# Minibinder interactions with an NTF2 family protein

The target is a nuclear transport factor 2 family protein from Alphaproteobacteria.

Target sequence: MTVELPGPERLAIEWQCERLVRRFALLSDAGDADGLAALFTEDGVFARPTRPDQPVRGREAIRAAFAARPRDRLTRHFCANTVIDVLGPDRARGHSYVALYTGSAGTGAQGAAAPAADPVQLVGEYRDTFALVDGQWHIAERIGSVTFSFKGASS

Starting binder: GLKEIVRRVREELEAGKADKSRAHNVLKMIIDFFAKHKPEGKEELERRLDEIYLHWLVDDYSPEVIKETADDFGEAAEFLERVERESR

Folding the sequences together gives this model.
């Protein structure tokens, strides 16, 4: 039998978990590996959209994977259509779309003009689980997938 | 030229010493070469390079991705040499 929560409690859980989805995107784009890893549970699981069957396991391993990003990488993750299903007072799951735009800042030669985006762009999805740990919501598992990609004009 | 740069970065990738931004740029240079010049016989290598490039887009630098990139760079260098030889 599903456990029904009072409406205000359910909404609070939904808001907290949606906030984690948005914080993941902003922290990733900022290159803040420490902050991003802190969003996960200690034994958290993350799989990049391009390798959904090859997860990175553990908060420390997740931090290290994101710390490897070069300083000149530019990304913007636009997360949308996020739906959170509250499973109980300490568990939830989520599904969202992500549009990922990437490029490189360059090493100072392009200060006046915005750099061009990389020739390929990605549209994908994240399927998440969330857990309440010591009064705070965390991402327990985030598994990505690629829906499709775009190449720039070839002619 | 491009063949020599690709070979050098392949060796750096294999040694675990490659600068990630430089390797990413070399990968883009190979993809741009195929798109611009459309050399005969590129199709399978181009497909594999396109697949590995998606990992670089999401900053996936796992040992598996690095090894696969180095292998593809080795094949790309050989392909570029054949193209140069046949265009003489």
């Amino acid at each position: 039998m599903t456990v029904e929560l009072p409406g205000p409690e359910r909404l609070a859980i939904e808001w907290q978990c949606e906030r984690l989805v948005r914080r993941f995107a902003l922290l990733s784009d900022a290159g803040d590996a420490d902050g991003l890893a802190a969003l996960f549970t200690e034994d958290g699981v993350f799989a990049r959209p391009t390798r959904p069957d090859q997860p990175v396991r553990g908060r420390e391993a997740i931090r290290a994977a994101f710390a490897a990003r070069p300083r000149d990488r530019l990304t913007r993750h636009f997360c949308a259509n996020t739906v959170i299903d509250v499973l109980g007072p300490d568990r939830a799951r989520g599904h969202s779309y992500v549009a990922l735009y990437t490029g490189s800042a360059g090493t100072g030669a392009q200060g006046a003009a915005a750099p061009a985006a990389d020739p390929v762009q990605l549209v994908g999805e994240y399927r998440d689980t969330f857990a309440l740990v010591d009064g705070q919501w965390h991402i327990a598992e985030r598994i990505g997938s690629v829906t499709f990609s775009f190449k720039g004009a070839s002619s | 030229g491009l063949k020599e740069i690709v070979r050098r970065v392949r060796e750096e990738l294999e040694a675990g010493k490659a600068d990630k931004s430089r390797a990413h740029n070399v990968l883009k240079m190979i993809i741009d070469f195929f798109a611009k010049h459309k050399p005969e016989g590129k199709e399978e290598l181009e497909r594999r390079l396109d697949e590995i490039y998606l990992h670089w887009l999401v900053d996936d630098y796992s040992p598996e991705v690095i090894k696969e990139t180095a292998d593809d760079f080795g094949e790309a260098a050989e392909f570029l040499e054949r193209v140069e030889r046949e265009s003489r």

All structures and changes in binding described here are computed predictions, unconfirmed by experiment.

## Helix 3 and the following loop

The first candidate carries the binder mutations L57M, D59Q, S62E and V65W and is predicted to bind far more weakly than the starting design, which remains the incumbent. No reliable pose emerges. Neutral Gln59 cannot keep Asp59's salt bridges to target Arg69 and Arg73, and Glu62 replaces a serine hydrogen-bonded to target Arg51, but no single cause can be isolated.

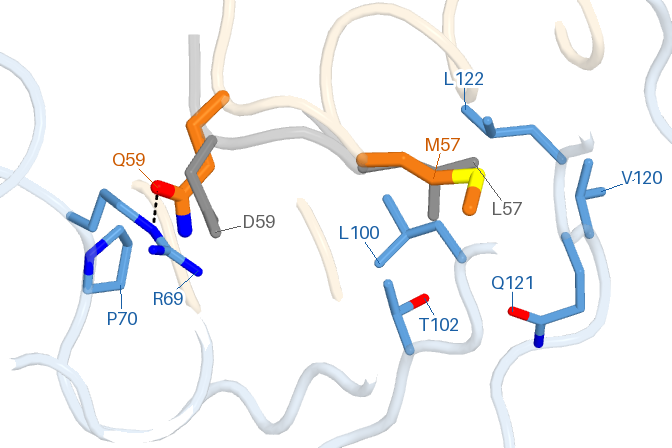
L57M and D59Q near target Arg69, Thr102 and Val120, with old side chains gray, new ones orange and target residues blue. These views use one predicted model apiece and draw its polar contacts as dashes; the discussion ignores those that don't recur across predictions.

D19N with Y53H is predicted to be neutral, and neither is kept. In helix 3, Tyr53 rests against target Pro119 and Val120, whereas the smaller histidine only grazes Val120. Loop position 19 makes no lasting contact either way.

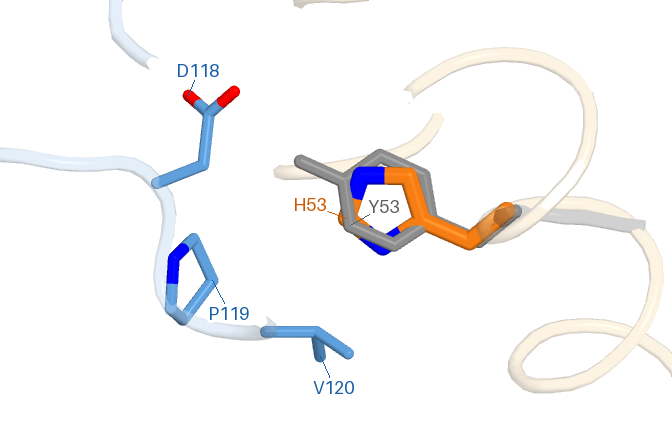
Y53H beside target Asp118, Pro119 and Val120.

Together, K28F, L54F, L57N and Y61W are computed to be highly unfavorable, leaving the binding mode unresolved. The candidate gives up Lys28's salt bridge to target Asp118 and puts larger rings where Leu54 meets target Leu122 and Tyr61 meets target Ala68 and Pro70. Crowding is one possible explanation.

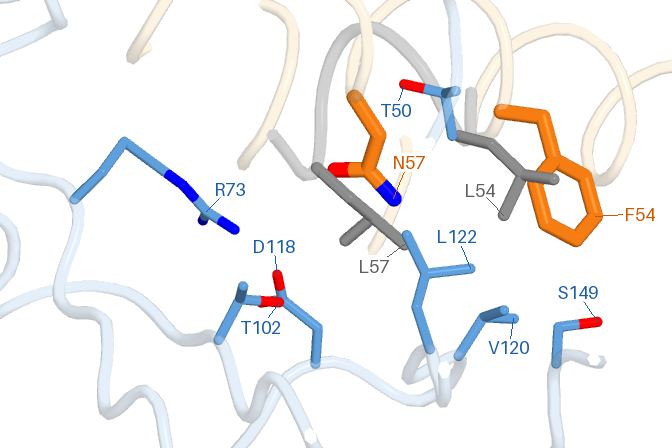
L57N and L54F near target Thr102, Val120 and Leu122.

The combination K3R, W56I, L57A and T69V is predicted to impair binding. Ala57 retains the backbone hydrogen bond to target Arg73 but loses leucine's packing against target Thr102, Asp118 and Val120. The other mutated positions have little or no target contact, so the short side chain at 57 is the likeliest cause.

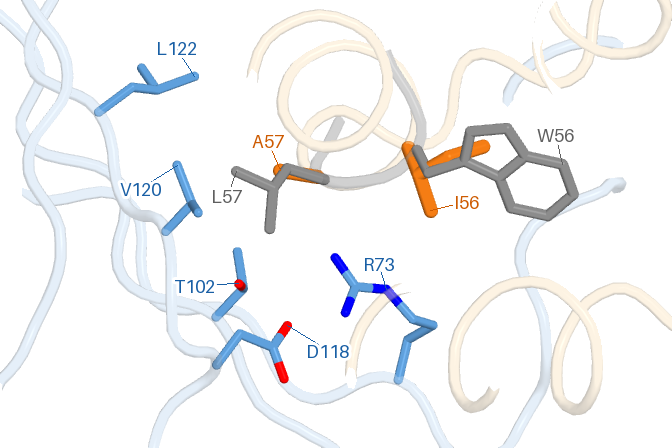
L57A and W56I near target Arg73, Thr102 and Val120.

L54Y, D59L, S62A and E64Q are predicted to be very harmful, and the candidate has no dependable pose. Besides enlarging Leu54, it removes the charges of Asp59 and Glu64 and the hydroxyl of Ser62, all partners of the target's arginines.

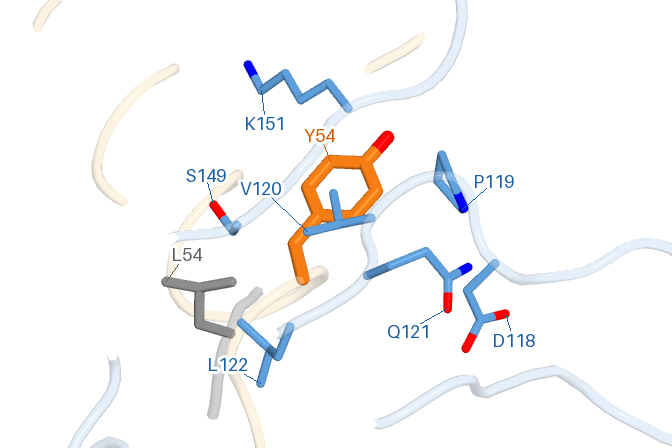
L54Y, laid onto the earlier design's pose, near target Val120, Leu122 and Ser149.

A candidate with L57N and V65I is predicted to bind more tightly and becomes the incumbent. Where leucine's side chain only packed, Asn57 hydrogen-bonds to target Thr102 and the backbone of target Val120, which suggests that this site rewards a compact amide. Binder Leu54 gains contact with target Val120 and Gln121, although the salt bridges from Lys28 to target Asp118 and from Asp59 to target Arg73 disappear. Position 65, in helix 4, still only brushes target Arg51. The earlier setback involving L57N therefore probably arose from the accompanying mutations.

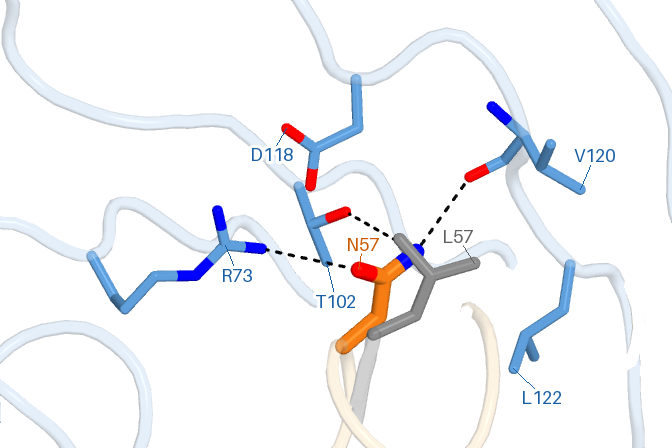
L57N among target Arg73, Thr102 and Val120.

## The loop and neighboring helix 2

S21D, N57H, V58F and D59N are predicted to be strongly deleterious, with no convincing placement on the target. Ser21 in helix 2 hydrogen-bonds to target Asp72, which would probably repel an aspartate. The candidate also replaces the Asn57 amide, neutralizes Asp59 and introduces a bulky ring where Val58 fits against target Arg48 and Thr50.

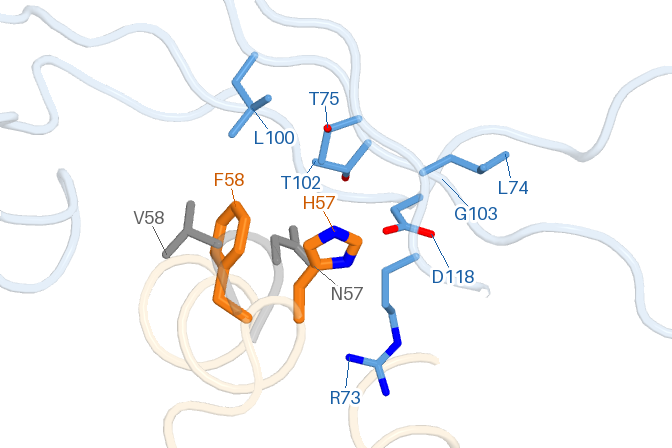
V58F and N57H near target Arg73, Leu100 and Thr102.

With I31F, E46Q, V58I and D60A, the binder is predicted to bind much more weakly, and its position is uncertain. Glu46 can no longer form a salt bridge with target Lys151, nor Asp60 with target Arg51. Larger side chains at 31, beside target Pro119, and at 58 may also fit poorly.

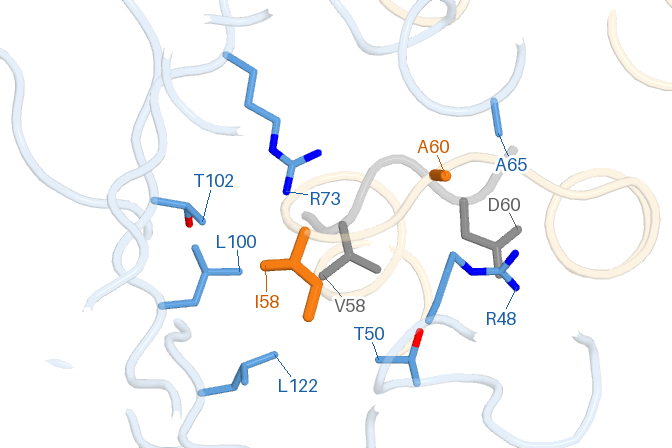
V58I and D60A near target Arg48, Thr50 and Arg73.

The pair D32E and D60L is computed to be unfavorable. Glu32 reaches target Pro119, and Leu60 lies against target Arg48 and Arg51, but the salt bridge to Arg51 is gone. Binder Asp59 and Ser62 also lose their hydrogen bonds to these arginines, so Asp60's charge may help seat the whole loop.

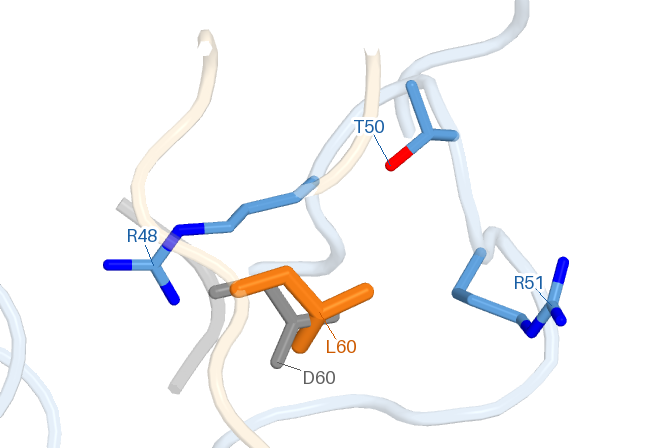
D60L beside target Arg48, Thr50 and Arg51.

H24R, L54G and D59A are predicted to impair binding severely, and no trustworthy complex results. Arg24 would bring positive charge to where histidine lies against target Arg73. Glycine removes Leu54's packing on target Val120, Gln121, Leu122 and Ser149 and may loosen the helix, while alanine trims away Asp59's acid.

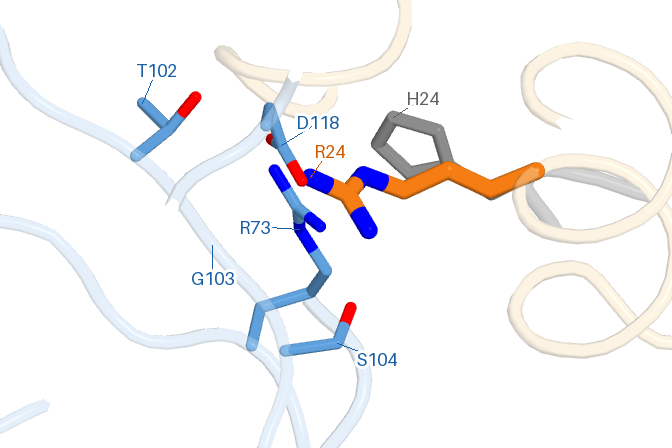
H24R, laid onto the earlier design's pose, near target Arg73 and Asp118.

The set K38P, Y53M, Y61R and S62D is also predicted to be very harmful, with the pose left in doubt. Methionine cannot supply the hydrogen bond that Tyr53 makes to target Asp118 in the incumbent. In the loop, charges replace Tyr61's ring and Ser62's hydroxyl beside the target's arginines. Any of these, or the proline at peripheral position 38, could contribute.

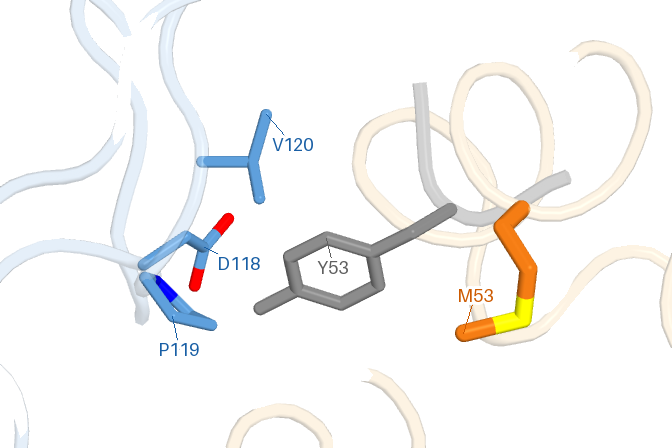
Y53M beside target Asp118, Pro119 and Val120.

D59N plus Y61N is predicted to be deleterious, so the incumbent stands. Asn59 hydrogen-bonds to the backbone of target Ala68, but the backbone bond to target Arg48 is lost. Asn61 makes no lasting contact, apparently too small to cover target Ala68 and Pro70 as tyrosine does.

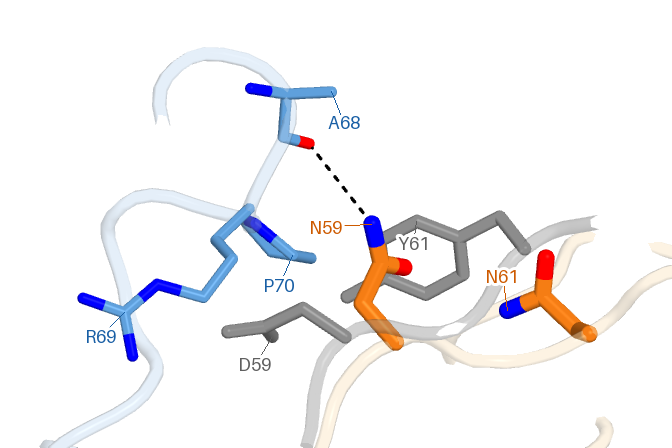
D59N and Y61N along target Ala68, Arg69 and Pro70.

## Contacts around target Val120 and Lys151

Y53H, I66L and D72V are predicted to be beneficial and are carried forward. His53 packs against target Asp118, Pro119 and Val120 without tyrosine's hydrogen bond. Binder Lys28 gains a hydrogen bond to target Ser104 but also nears the like charge of target Arg73. Binder positions 66 and 72 lie away from the target in helix 4, and Y53H was part of a neutral pair earlier, so the contacts do not clearly explain the gain.

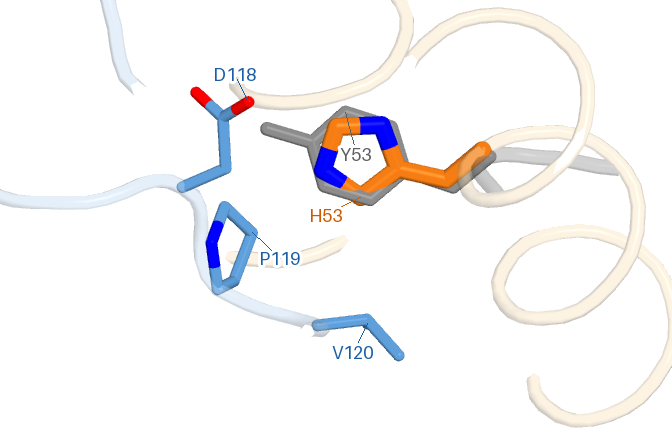
Y53H against target Asp118, Pro119 and Val120.

The candidate with K20L, E46D, D50S and H53M is predicted to improve binding and takes over as incumbent. Leu20 offers target Pro70 a nonpolar partner, and Met53 covers target Pro119 and Val120. Asp46 preserves the salt bridge to target Lys151, while Ser50 hydrogen-bonds to that lysine in place of a salt bridge. Binder His24 gains a hydrogen bond to target Arg73, Asp59 pairs with target Arg69, and Lys28 is no longer close to Arg73. The credit belongs to the set as a whole.

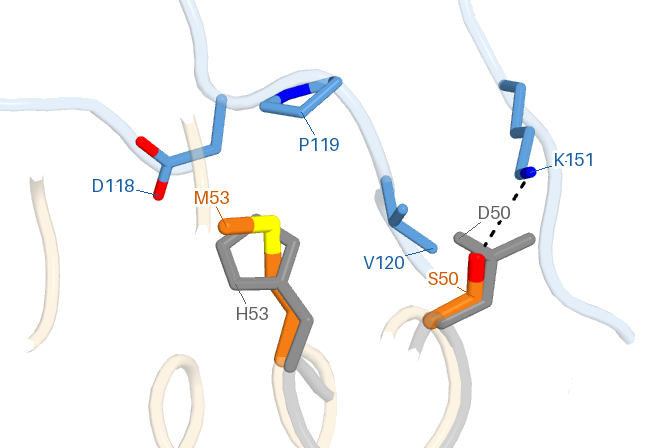
H53M and D50S near target Pro119, Val120 and Lys151.

Reverting with S50D and M53H is computed to be unfavorable. Asp50 regains its salt bridge to target Lys151, but His53 contacts target Asp118 rather than Val120. Binder His24 and Asn57 both lose hydrogen bonds to target Arg73, which may outweigh the restored charge pair.

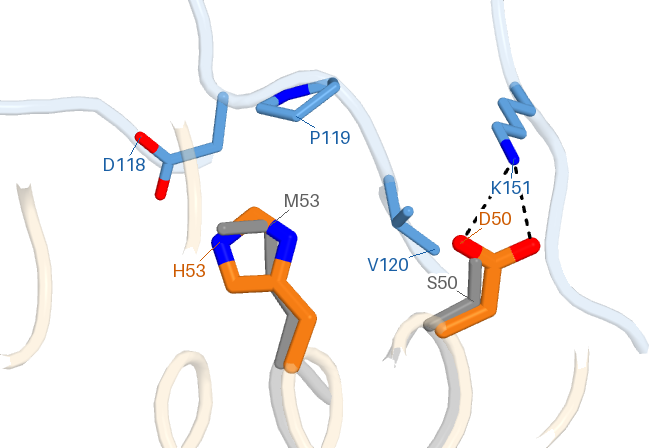
M53H and S50D near target Asp118, Pro119 and Lys151.

H24Y, D59P, D60T and S62A are predicted to impair binding greatly. Tyr24 hydrogen-bonds to target Arg73 and Asp118, and Pro59 and Thr60 find new packing around target Phe66. However, the loop loses its salt bridges to target Arg48, Arg51 and Arg69, along with Ser62's hydrogen bond. The new packing appears to be a poor substitute.

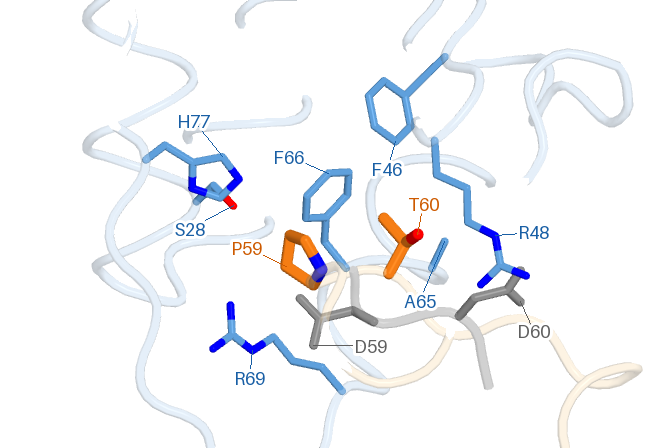
D59P and D60T near target Arg48, Phe66 and Arg69.

S50D with M53L is predicted to be harmful and is not kept. Leu53 covers target Pro119 and Val120 as methionine does, and Asp50 pairs with target Lys151. Yet His24 and Asn57 again lose their hydrogen bonds to target Arg73. S50D is common to both candidates showing this pattern and so is suspect, though it is never tested alone.

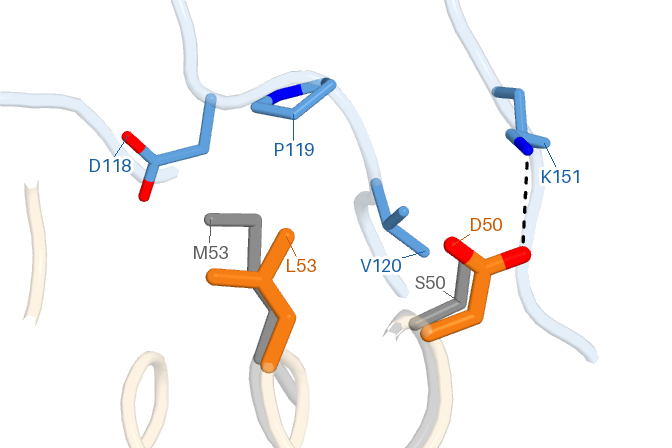
M53L and S50D near target Pro119, Val120 and Lys151.

## The interface as a whole

The best design carries K20L, E46D, D50S, Y53M, L57N, V65I, I66L and D72V. It is predicted to bind far more tightly than the starting binder, with a confidently modelled interface.

Final binder: GLKEIVRRVREELEAGKADLSRAHNVLKMIIDFFAKHKPEGKEELDRRLSEIMLHWNVDDYSPEILKETADVFGEAAEFLERVERESR

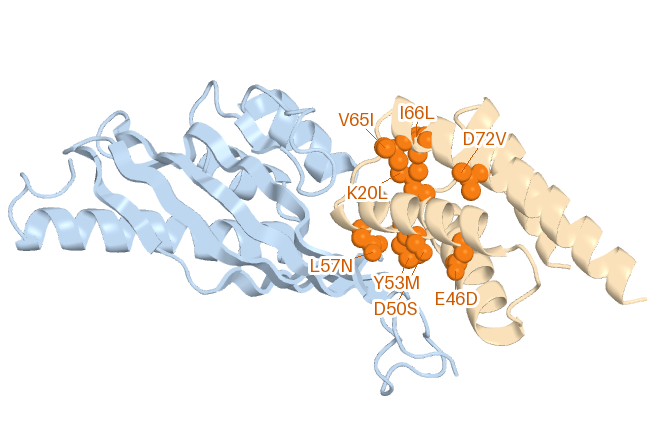
The final complex, with the target pale blue, the binder pale orange and side chains that differ from the start as orange spheres.

The predictions favor a binder whose helix 3 combines nonpolar packing with well-placed hydrogen bonds. Met53 and Leu54 cover the target stretch from Pro119 to Leu122, while the Asn57 amide engages target Arg73, Thr102 and the Val120 backbone. Target Lys151 is best served here by an acid at binder position 46 and a small neutral serine at 50. From helix 2, His24 adds a hydrogen bond to target Arg73.

Against target Arg48, Arg51 and Arg69, the predictions favor compact Val58, acids at 59 and 60, and a hydroxyl at 62. Binder Tyr61 and Leu20 supply the nonpolar cover for target Pro70. The changes to avoid are neutralizing the loop's acids, shrinking 54 or 61, placing alanine at 57, and adding rings at 54 or 58, though all of these warnings rest on mutations made in combination.